# Substitutions in a minibinder against a FeoA-like protein

The target is a ferrous iron transporter FeoA-like domain-containing protein from Bacillota.

Target sequence: MKTLEQLNIGDKMIVKNLSKESTVRRRLLDMGITPGVSLEVTGKAPFGDPIEILVRGYKLSLRKNEAESVMGE

Starting binder sequence: PTFEDYQNKKFLSKELRKLIKDYKKAAKIFGLSYKDGFDVVYNNFKLMIYMMFKDEASKKEFEKVYKYAEKFIKKNL

The predicted pose of the binder on its target:
Amino acid sequence: MKTLEQLNIGDKMIVKNLSKESTVRRRLLDMGITPGVSLEVTGKAPFGDPIEILVRGYKLSLRKNEAESVMGE
Amino acid sequence: PTFEDYQNKKFLSKELRKLIKDYKKAAKIFGLSYKDGFDVVYNNFKLMIYMMFKDEASKKEFEKVYKYAEKFIKKNL
Repeated sequence: MKTLEQLNIGDKMIVKNLSKESTVRRRLLDMGITPGVSLEVTGKAPFGDPIEILVRGYKLSLRKNEAESVMGE
Repeated sequence: PTFEDYQNKKFLSKELRKLIKDYKKAAKIFGLSYKDGFDVVYNNFKLMIYMMFKDEASKKEFEKVYKYAEKFIKKNL
């Protein structure tokens, strides 16, 4: 099991879990990042923050700490 | 899907059921309350529609879609 932050551009993930910390988990849920959803990394800034993903047909930018809080396969 | 598809109540209701299903799965896994469920699903829906169609519809057209979604989610969650 990997974190979203560990993925490279072009990699895909099916989300299995989120951080137990309620604040970051709630932000991820509000953005549509839920267990079972498929996502793809579409961009990463030079220092690995922010990370751009495609999820549910739209693109989001995540901070490094948010991407570290998304786990899947 | 197009913005016109989301103006169709049958199509819109089907898509909203998918978001509700995803939330219910998350709620089971994380022990979430039904109180937070409305806000999460509605916020996610609004974000999705905005991100997909922000330059394609009037404010009034968005509000009509959002109002239907609000009612649907309250009834079905």

All structures and effects on binding described here are computed predictions, best read as informed guesses rather than measurements.

1. V40Y, in the binder's third helix, is predicted to bind much more weakly than the starting design, our first reference. Val40 rests against the target's Arg26 and Leu29, whereas the tyrosine version cannot be placed reliably on the target. A space that suits a compact valine probably has no room for a large ring.

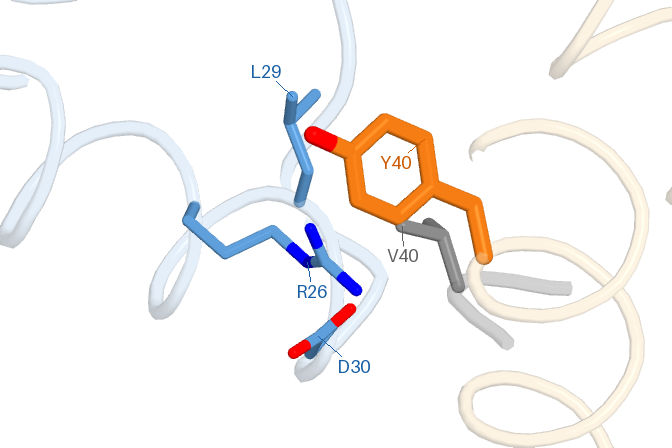
V40Y beside the target's Arg26, Leu29 and Asp30, with the old side chain in gray, the new one in orange and target residues in blue. Only one of the repeated predictions is pictured each time, with dashes for its possible hydrogen bonds; the text goes by what most predictions agree on, which may be fewer bonds.

2. F30Y, in the second helix, scores about level with the reference. The binder's Phe30 lies against the target's Asn17, Leu18, Arg25 and Pro35. Tyrosine keeps much of that packing and forms hydrogen bonds to Asn17 and the Leu18 backbone. These may only repay the cost of taking its hydroxyl out of water, and phenylalanine stays.

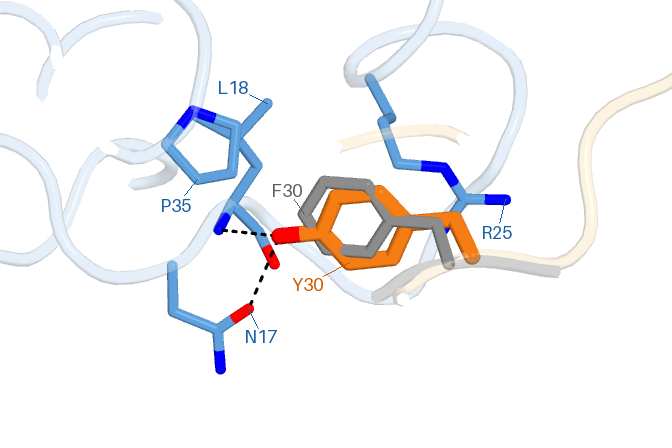
F30Y with the target's Asn17, Leu18, Arg25 and Pro35.

3. F30R is expected to hurt badly. No convincing bound arrangement emerges for this candidate. Arginine removes the ring that covered the target's Leu18 and Pro35 and brings a positive charge close to its Arg25, and either could be responsible.

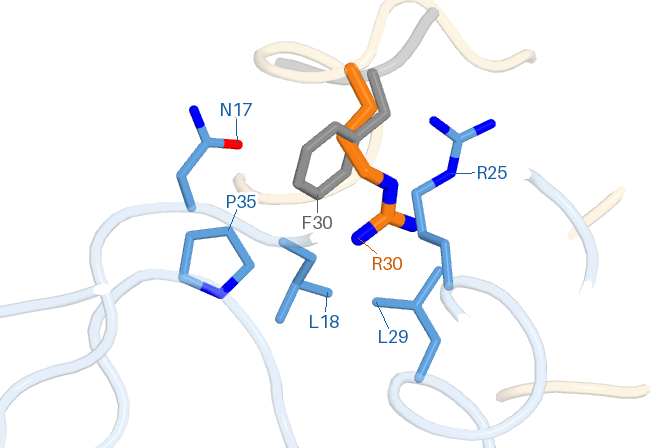
F30R overlaid on the reference pose, near the target's Leu18, Arg25 and Pro35.

4. With N44K, in the third helix, the binder is expected to be far weaker. Asn44 forms a hydrogen bond to the target's Tyr58, but with lysine the position of the whole binder becomes uncertain. A long, charged side chain likely fits poorly where a short, neutral one sat.

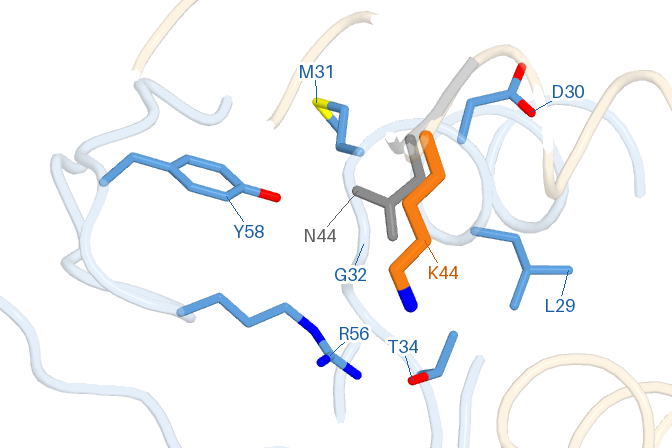
N44K among the target's Leu29, Asp30, Gly32 and Tyr58.

5. L47K, about a turn further along, scores below the reference. Leu47 packs against the target's Met31, which lysine only grazes, and the binder's Phe30 also slips away from the target's Asn17. Methionine's greasy side chain seems better served by a hydrophobic partner than by a charge that prefers water.

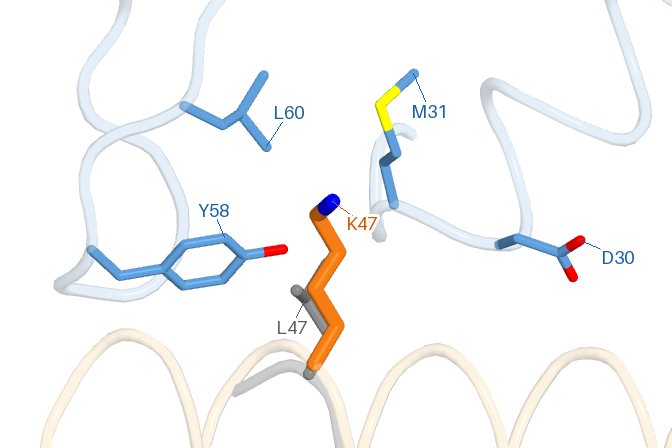
L47K with the target's Met31, Tyr58 and Leu60.

6. The second-helix substitution D22K is predicted to weaken binding sharply. Asp22 makes a salt bridge with the target's Arg56, and the lysine candidate has no dependable docking position. Reversing the charge presumably turns an attraction into a repulsion.

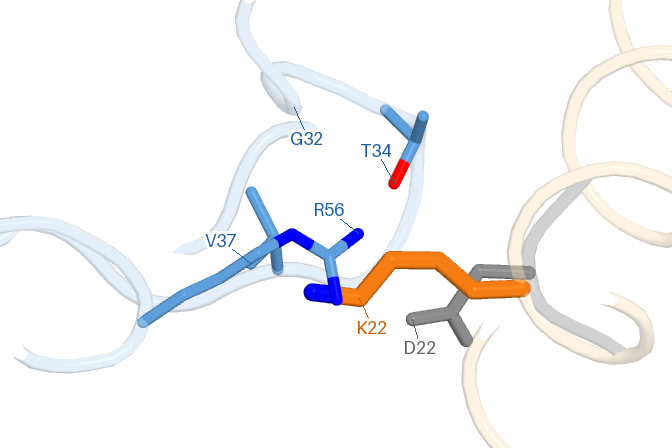
D22K overlaid on the reference pose, near the target's Thr34 and Arg56.

7. D39E, in the third helix, leaves predicted binding essentially unchanged. Asp39 only skims the target's Arg26 and Asp30, while the longer glutamate reaches Arg26 to form a salt bridge. Ion pairs at the edge of an interface compete with water and often add little, which may be the case here. The substitution is not kept.

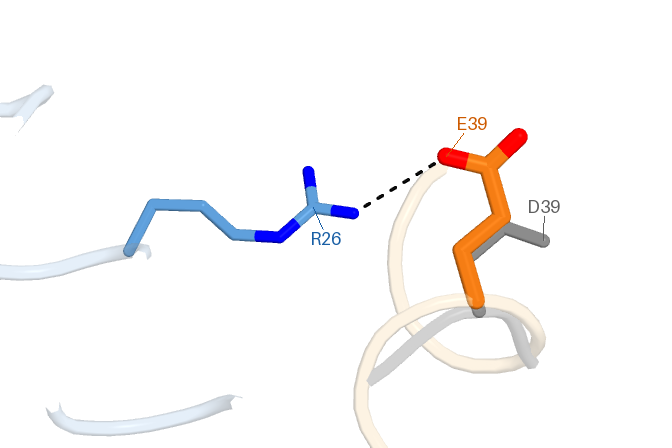
D39E with the target's Arg26.

8. L19E, in the second helix, scores far below the reference. Leu19 leans on the target's Arg56, and although glutamate might seem a natural partner for arginine, the candidate finds no well-defined place on the target. Arginine also offers a hydrocarbon stem to pack against, and leucine may serve that better than another acid beside the binder's Asp22.

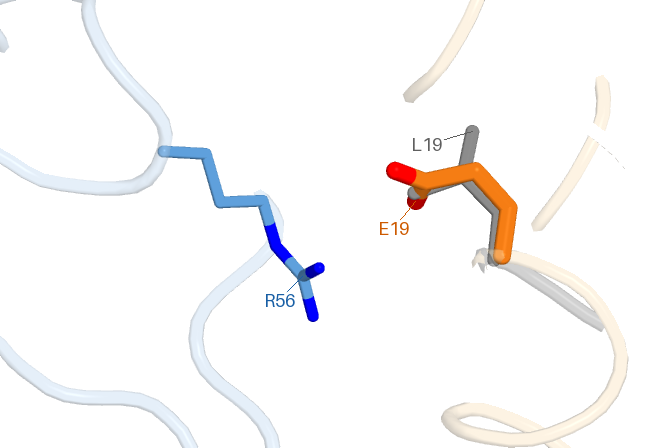
L19E overlaid on the reference pose, beside the target's Arg56.

9. M52L, in the third helix, is predicted to bind more tightly. Met52 hardly reaches the target's Gly57, whereas leucine settles against it. Glycine leaves its backbone open to a close approach, and a branched, less flexible side chain may cover that surface more snugly. This candidate becomes the reference, and Leu52 is carried forward.

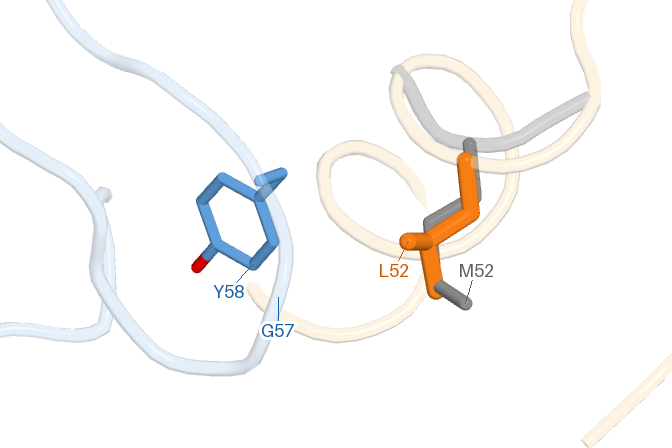
M52L with the target's Gly57 and Tyr58.

10. A26G, in the second helix, is expected to make a much weaker binder. The methyl group of the binder's Ala26 touches the target's Pro35, and without it the predicted complex is unreliable. Glycine both removes that contact and tends to loosen helices, so the damage could come from either.

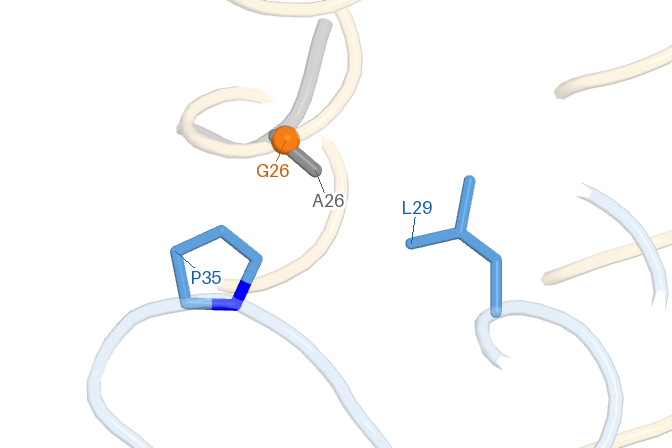
A26G with the target's Leu29 and Pro35.

11. Next door, K25N is expected neither to help nor to hurt. The binder's Lys25 lies along the target's Pro35, and the shorter asparagine nearly loses touch with it. That contact therefore looks dispensable, though with nothing gained the reference keeps its lysine.

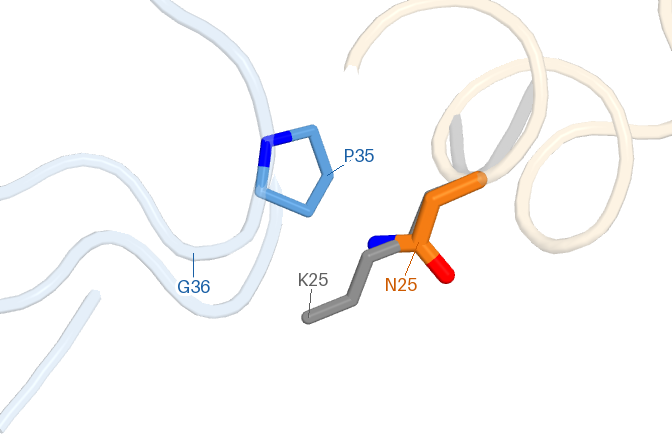
K25N with the target's Pro35 and Gly36.

12. L32I, in the loop between the second and third helices, is predicted to bind more weakly. Leucine and isoleucine both just brush the target's Arg25 and Leu29. Elsewhere, the binder's Asn44 gains a backbone-to-backbone hydrogen bond with the target's Asp30, and the binder's Lys25 leaves the target's Pro35. These shifts do not clearly explain the drop, though branching nearer the backbone may disturb the loop.

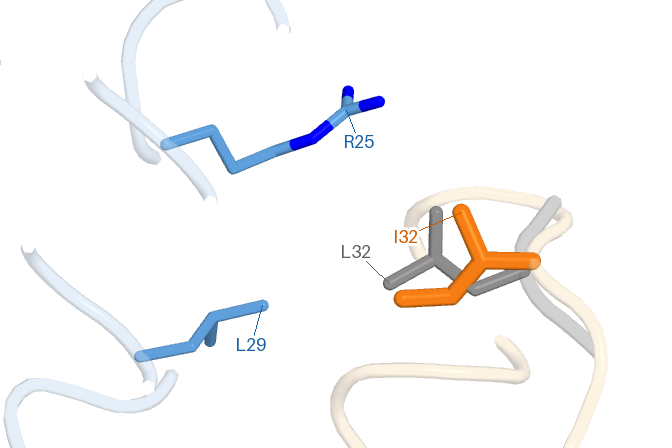
L32I with the target's Arg25 and Leu29.

13. N43Q, in the third helix, scores well below the reference, a large drop for so conservative a change. Asn43 sits at the fringe of the target's Arg26 and Asp30. Glutamine presses against Asp30, and the binder's Asn44 picks up a backbone hydrogen bond to that same residue. The added contacts do not account for the loss, but the longer side chain may crowd the site.

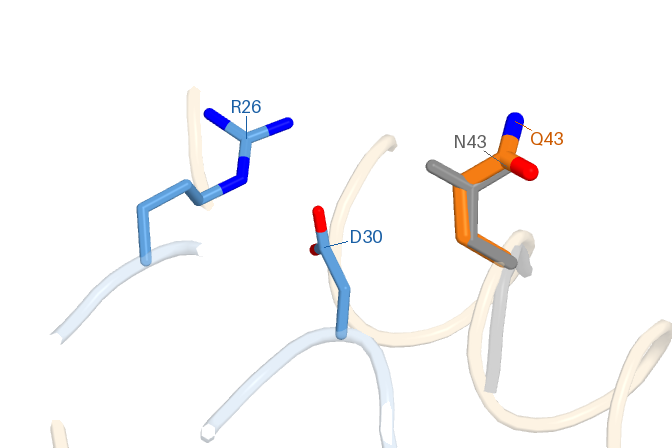
N43Q with the target's Arg26 and Asp30.

14. F30I is expected to hurt a great deal. Isoleucine keeps the target's Arg25 and Pro35, reaches its Asn17 and makes a backbone hydrogen bond to Arg25, but gives up its Leu18. The binder's Leu32 now meets the target's Leu29, while the Asp22 salt bridge to the target's Arg56, the Lys25 contact with its Pro35 and the Asn44 hydrogen bond to its Tyr58 all vanish. Such scattered changes suggest that the aromatic ring sets how the binder sits, and that hydrophobicity alone is not enough.

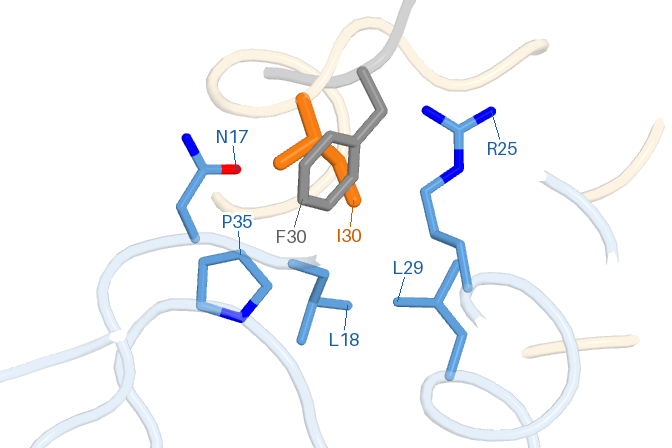
F30I with the target's Asn17, Leu18, Arg25, Leu29 and Pro35.

15. N43L is predicted to bind far more weakly than the reference. Like glutamine, leucine packs against the target's Asp30, which asparagine only approached, and it offers that carboxylate no hydrogen bond. With both a longer polar residue and a nonpolar one faring badly, the position appears to need something both short and polar.

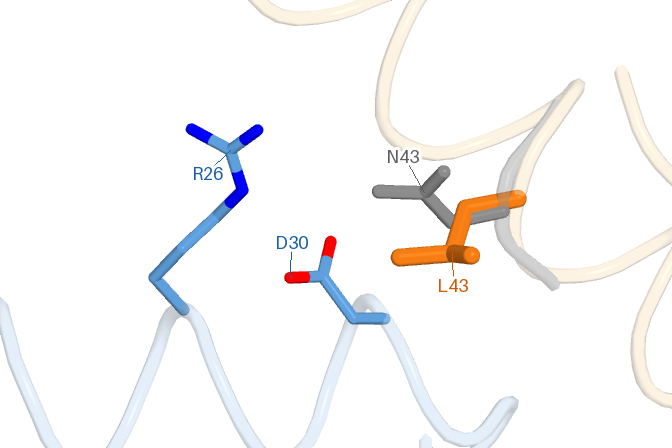
N43L with the target's Arg26 and Asp30.

16. A26L scores far below the reference. Where alanine fitted against the target's Pro35, leucine leaves the binder without a credible bound position, probably because it is too bulky. Together with the glycine result, this points to a narrow size window at the binder's position 26.

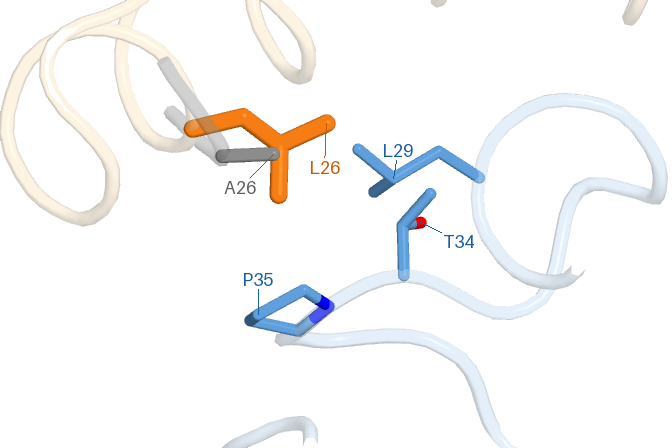
A26L with the target's Leu29, Thr34 and Pro35.

17. L47F is expected to give a weaker binder. In the current reference, Leu47 contacts the target's Met31 and Tyr58, and phenylalanine keeps both while extending to its Leu60. The binder's Asn43 also moves against the target's Asp30, but Asn44 loses its hydrogen bond to Tyr58. The ring may win its extra surface by pushing its neighbours out of place.

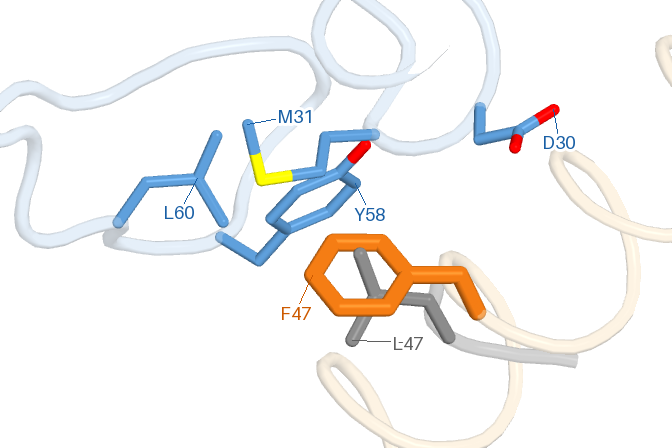
L47F with the target's Asp30, Met31, Tyr58 and Leu60.

18. For F30E, the prediction is much weaker binding. Glutamate still touches the target's Leu18 and Pro35, forms a hydrogen bond to the Leu18 backbone, and engages Arg25 through a salt bridge and a backbone hydrogen bond. The binder's Asp39 pairs with the target's Arg26, its Leu32 meets the target's Leu29, and its Asn44 bonds to the Leu29 backbone. Yet the same links to the target's Arg56, Pro35 and Tyr58 that broke with isoleucine break again. New polar contacts apparently cannot replace the ring.

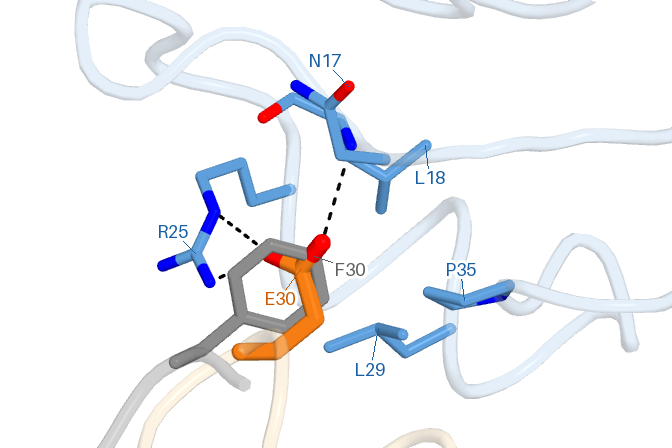
F30E with the target's Asn17, Leu18, Arg25, Leu29 and Pro35.

19. N44T is predicted to bind more tightly than the reference. Asn44 lies against the target's Gly32 and bonds to its Tyr58. Threonine stays against Gly32 but trades the Tyr58 link for hydrogen bonds to the target's backbone at Leu29, Asp30 and Gly32. The binder's Lys25 and Ala26 come away from the target's Pro35, while its Tyr23 packs against the target's Leu29 and Thr34 and bonds to the Leu29 backbone. A short hydroxyl side chain plausibly suits the exposed backbone where this target helix ends, letting the binder reseat. Thr44 is kept.

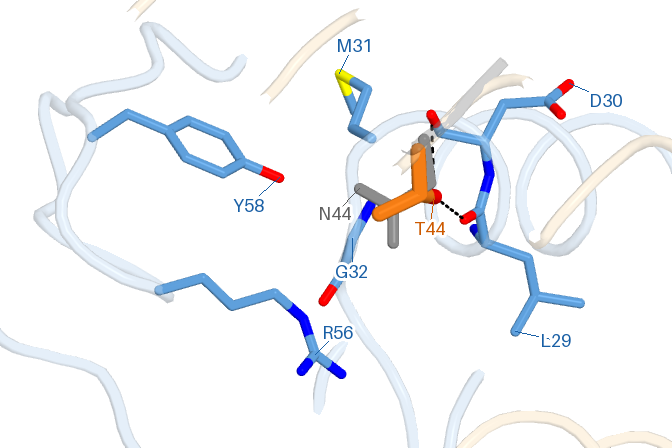
N44T among the target's Leu29, Asp30, Met31, Gly32 and Tyr58.

The best design is this last candidate, M52L/N44T, which is expected to be a much stronger binder than the start and has a confidently predicted interface.

Final binder sequence: PTFEDYQNKKFLSKELRKLIKDYKKAAKIFGLSYKDGFDVVYNTFKLMIYMLFKDEASKKEFEKVYKYAEKFIKKNL

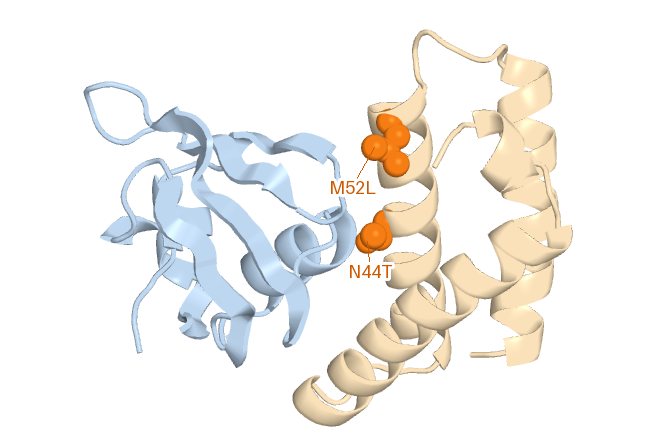
The final complex, with the target in pale blue, the binder in pale orange and the side chains changed by M52L/N44T as orange spheres.

Against this target, the predictions favor an aromatic ring at binder position 30, phenylalanine or tyrosine, covering the target's Leu18, Arg25 and Pro35. The binder's Ile29 also covers Pro35, and its Tyr23, Leu32 and compact Val40 gather around the target's Leu29. At the target's Arg56, they favor the binder's acidic Asp22 together with its hydrophobic Leu19.

Along the third helix, the preference is for short polar residues followed by aliphatic ones. In the final model, the binder's Asp36 pairs with the target's Arg26, Asn43 bonds to its Asp30, and Thr44 bonds to the backbone from its Leu29 to Gly32. The binder's Leu47, Met48 and Met51 then cover the target's Met31 and Tyr58, and leucine is preferred to methionine at position 52, near the target's Gly57.

The predictions argue against extra bulk at binder positions 26, 40, 43 and 47, glycine at 26, isoleucine at 32, a non-aromatic residue at 30, a positive charge at 22, 44 or 47, and an acid at 19. Positions 25 and 39 tolerate the substitutions tried. Added contacts alone are a poor guide here, and the modelled gains come from modestly sized side chains that fit close to the target's backbone.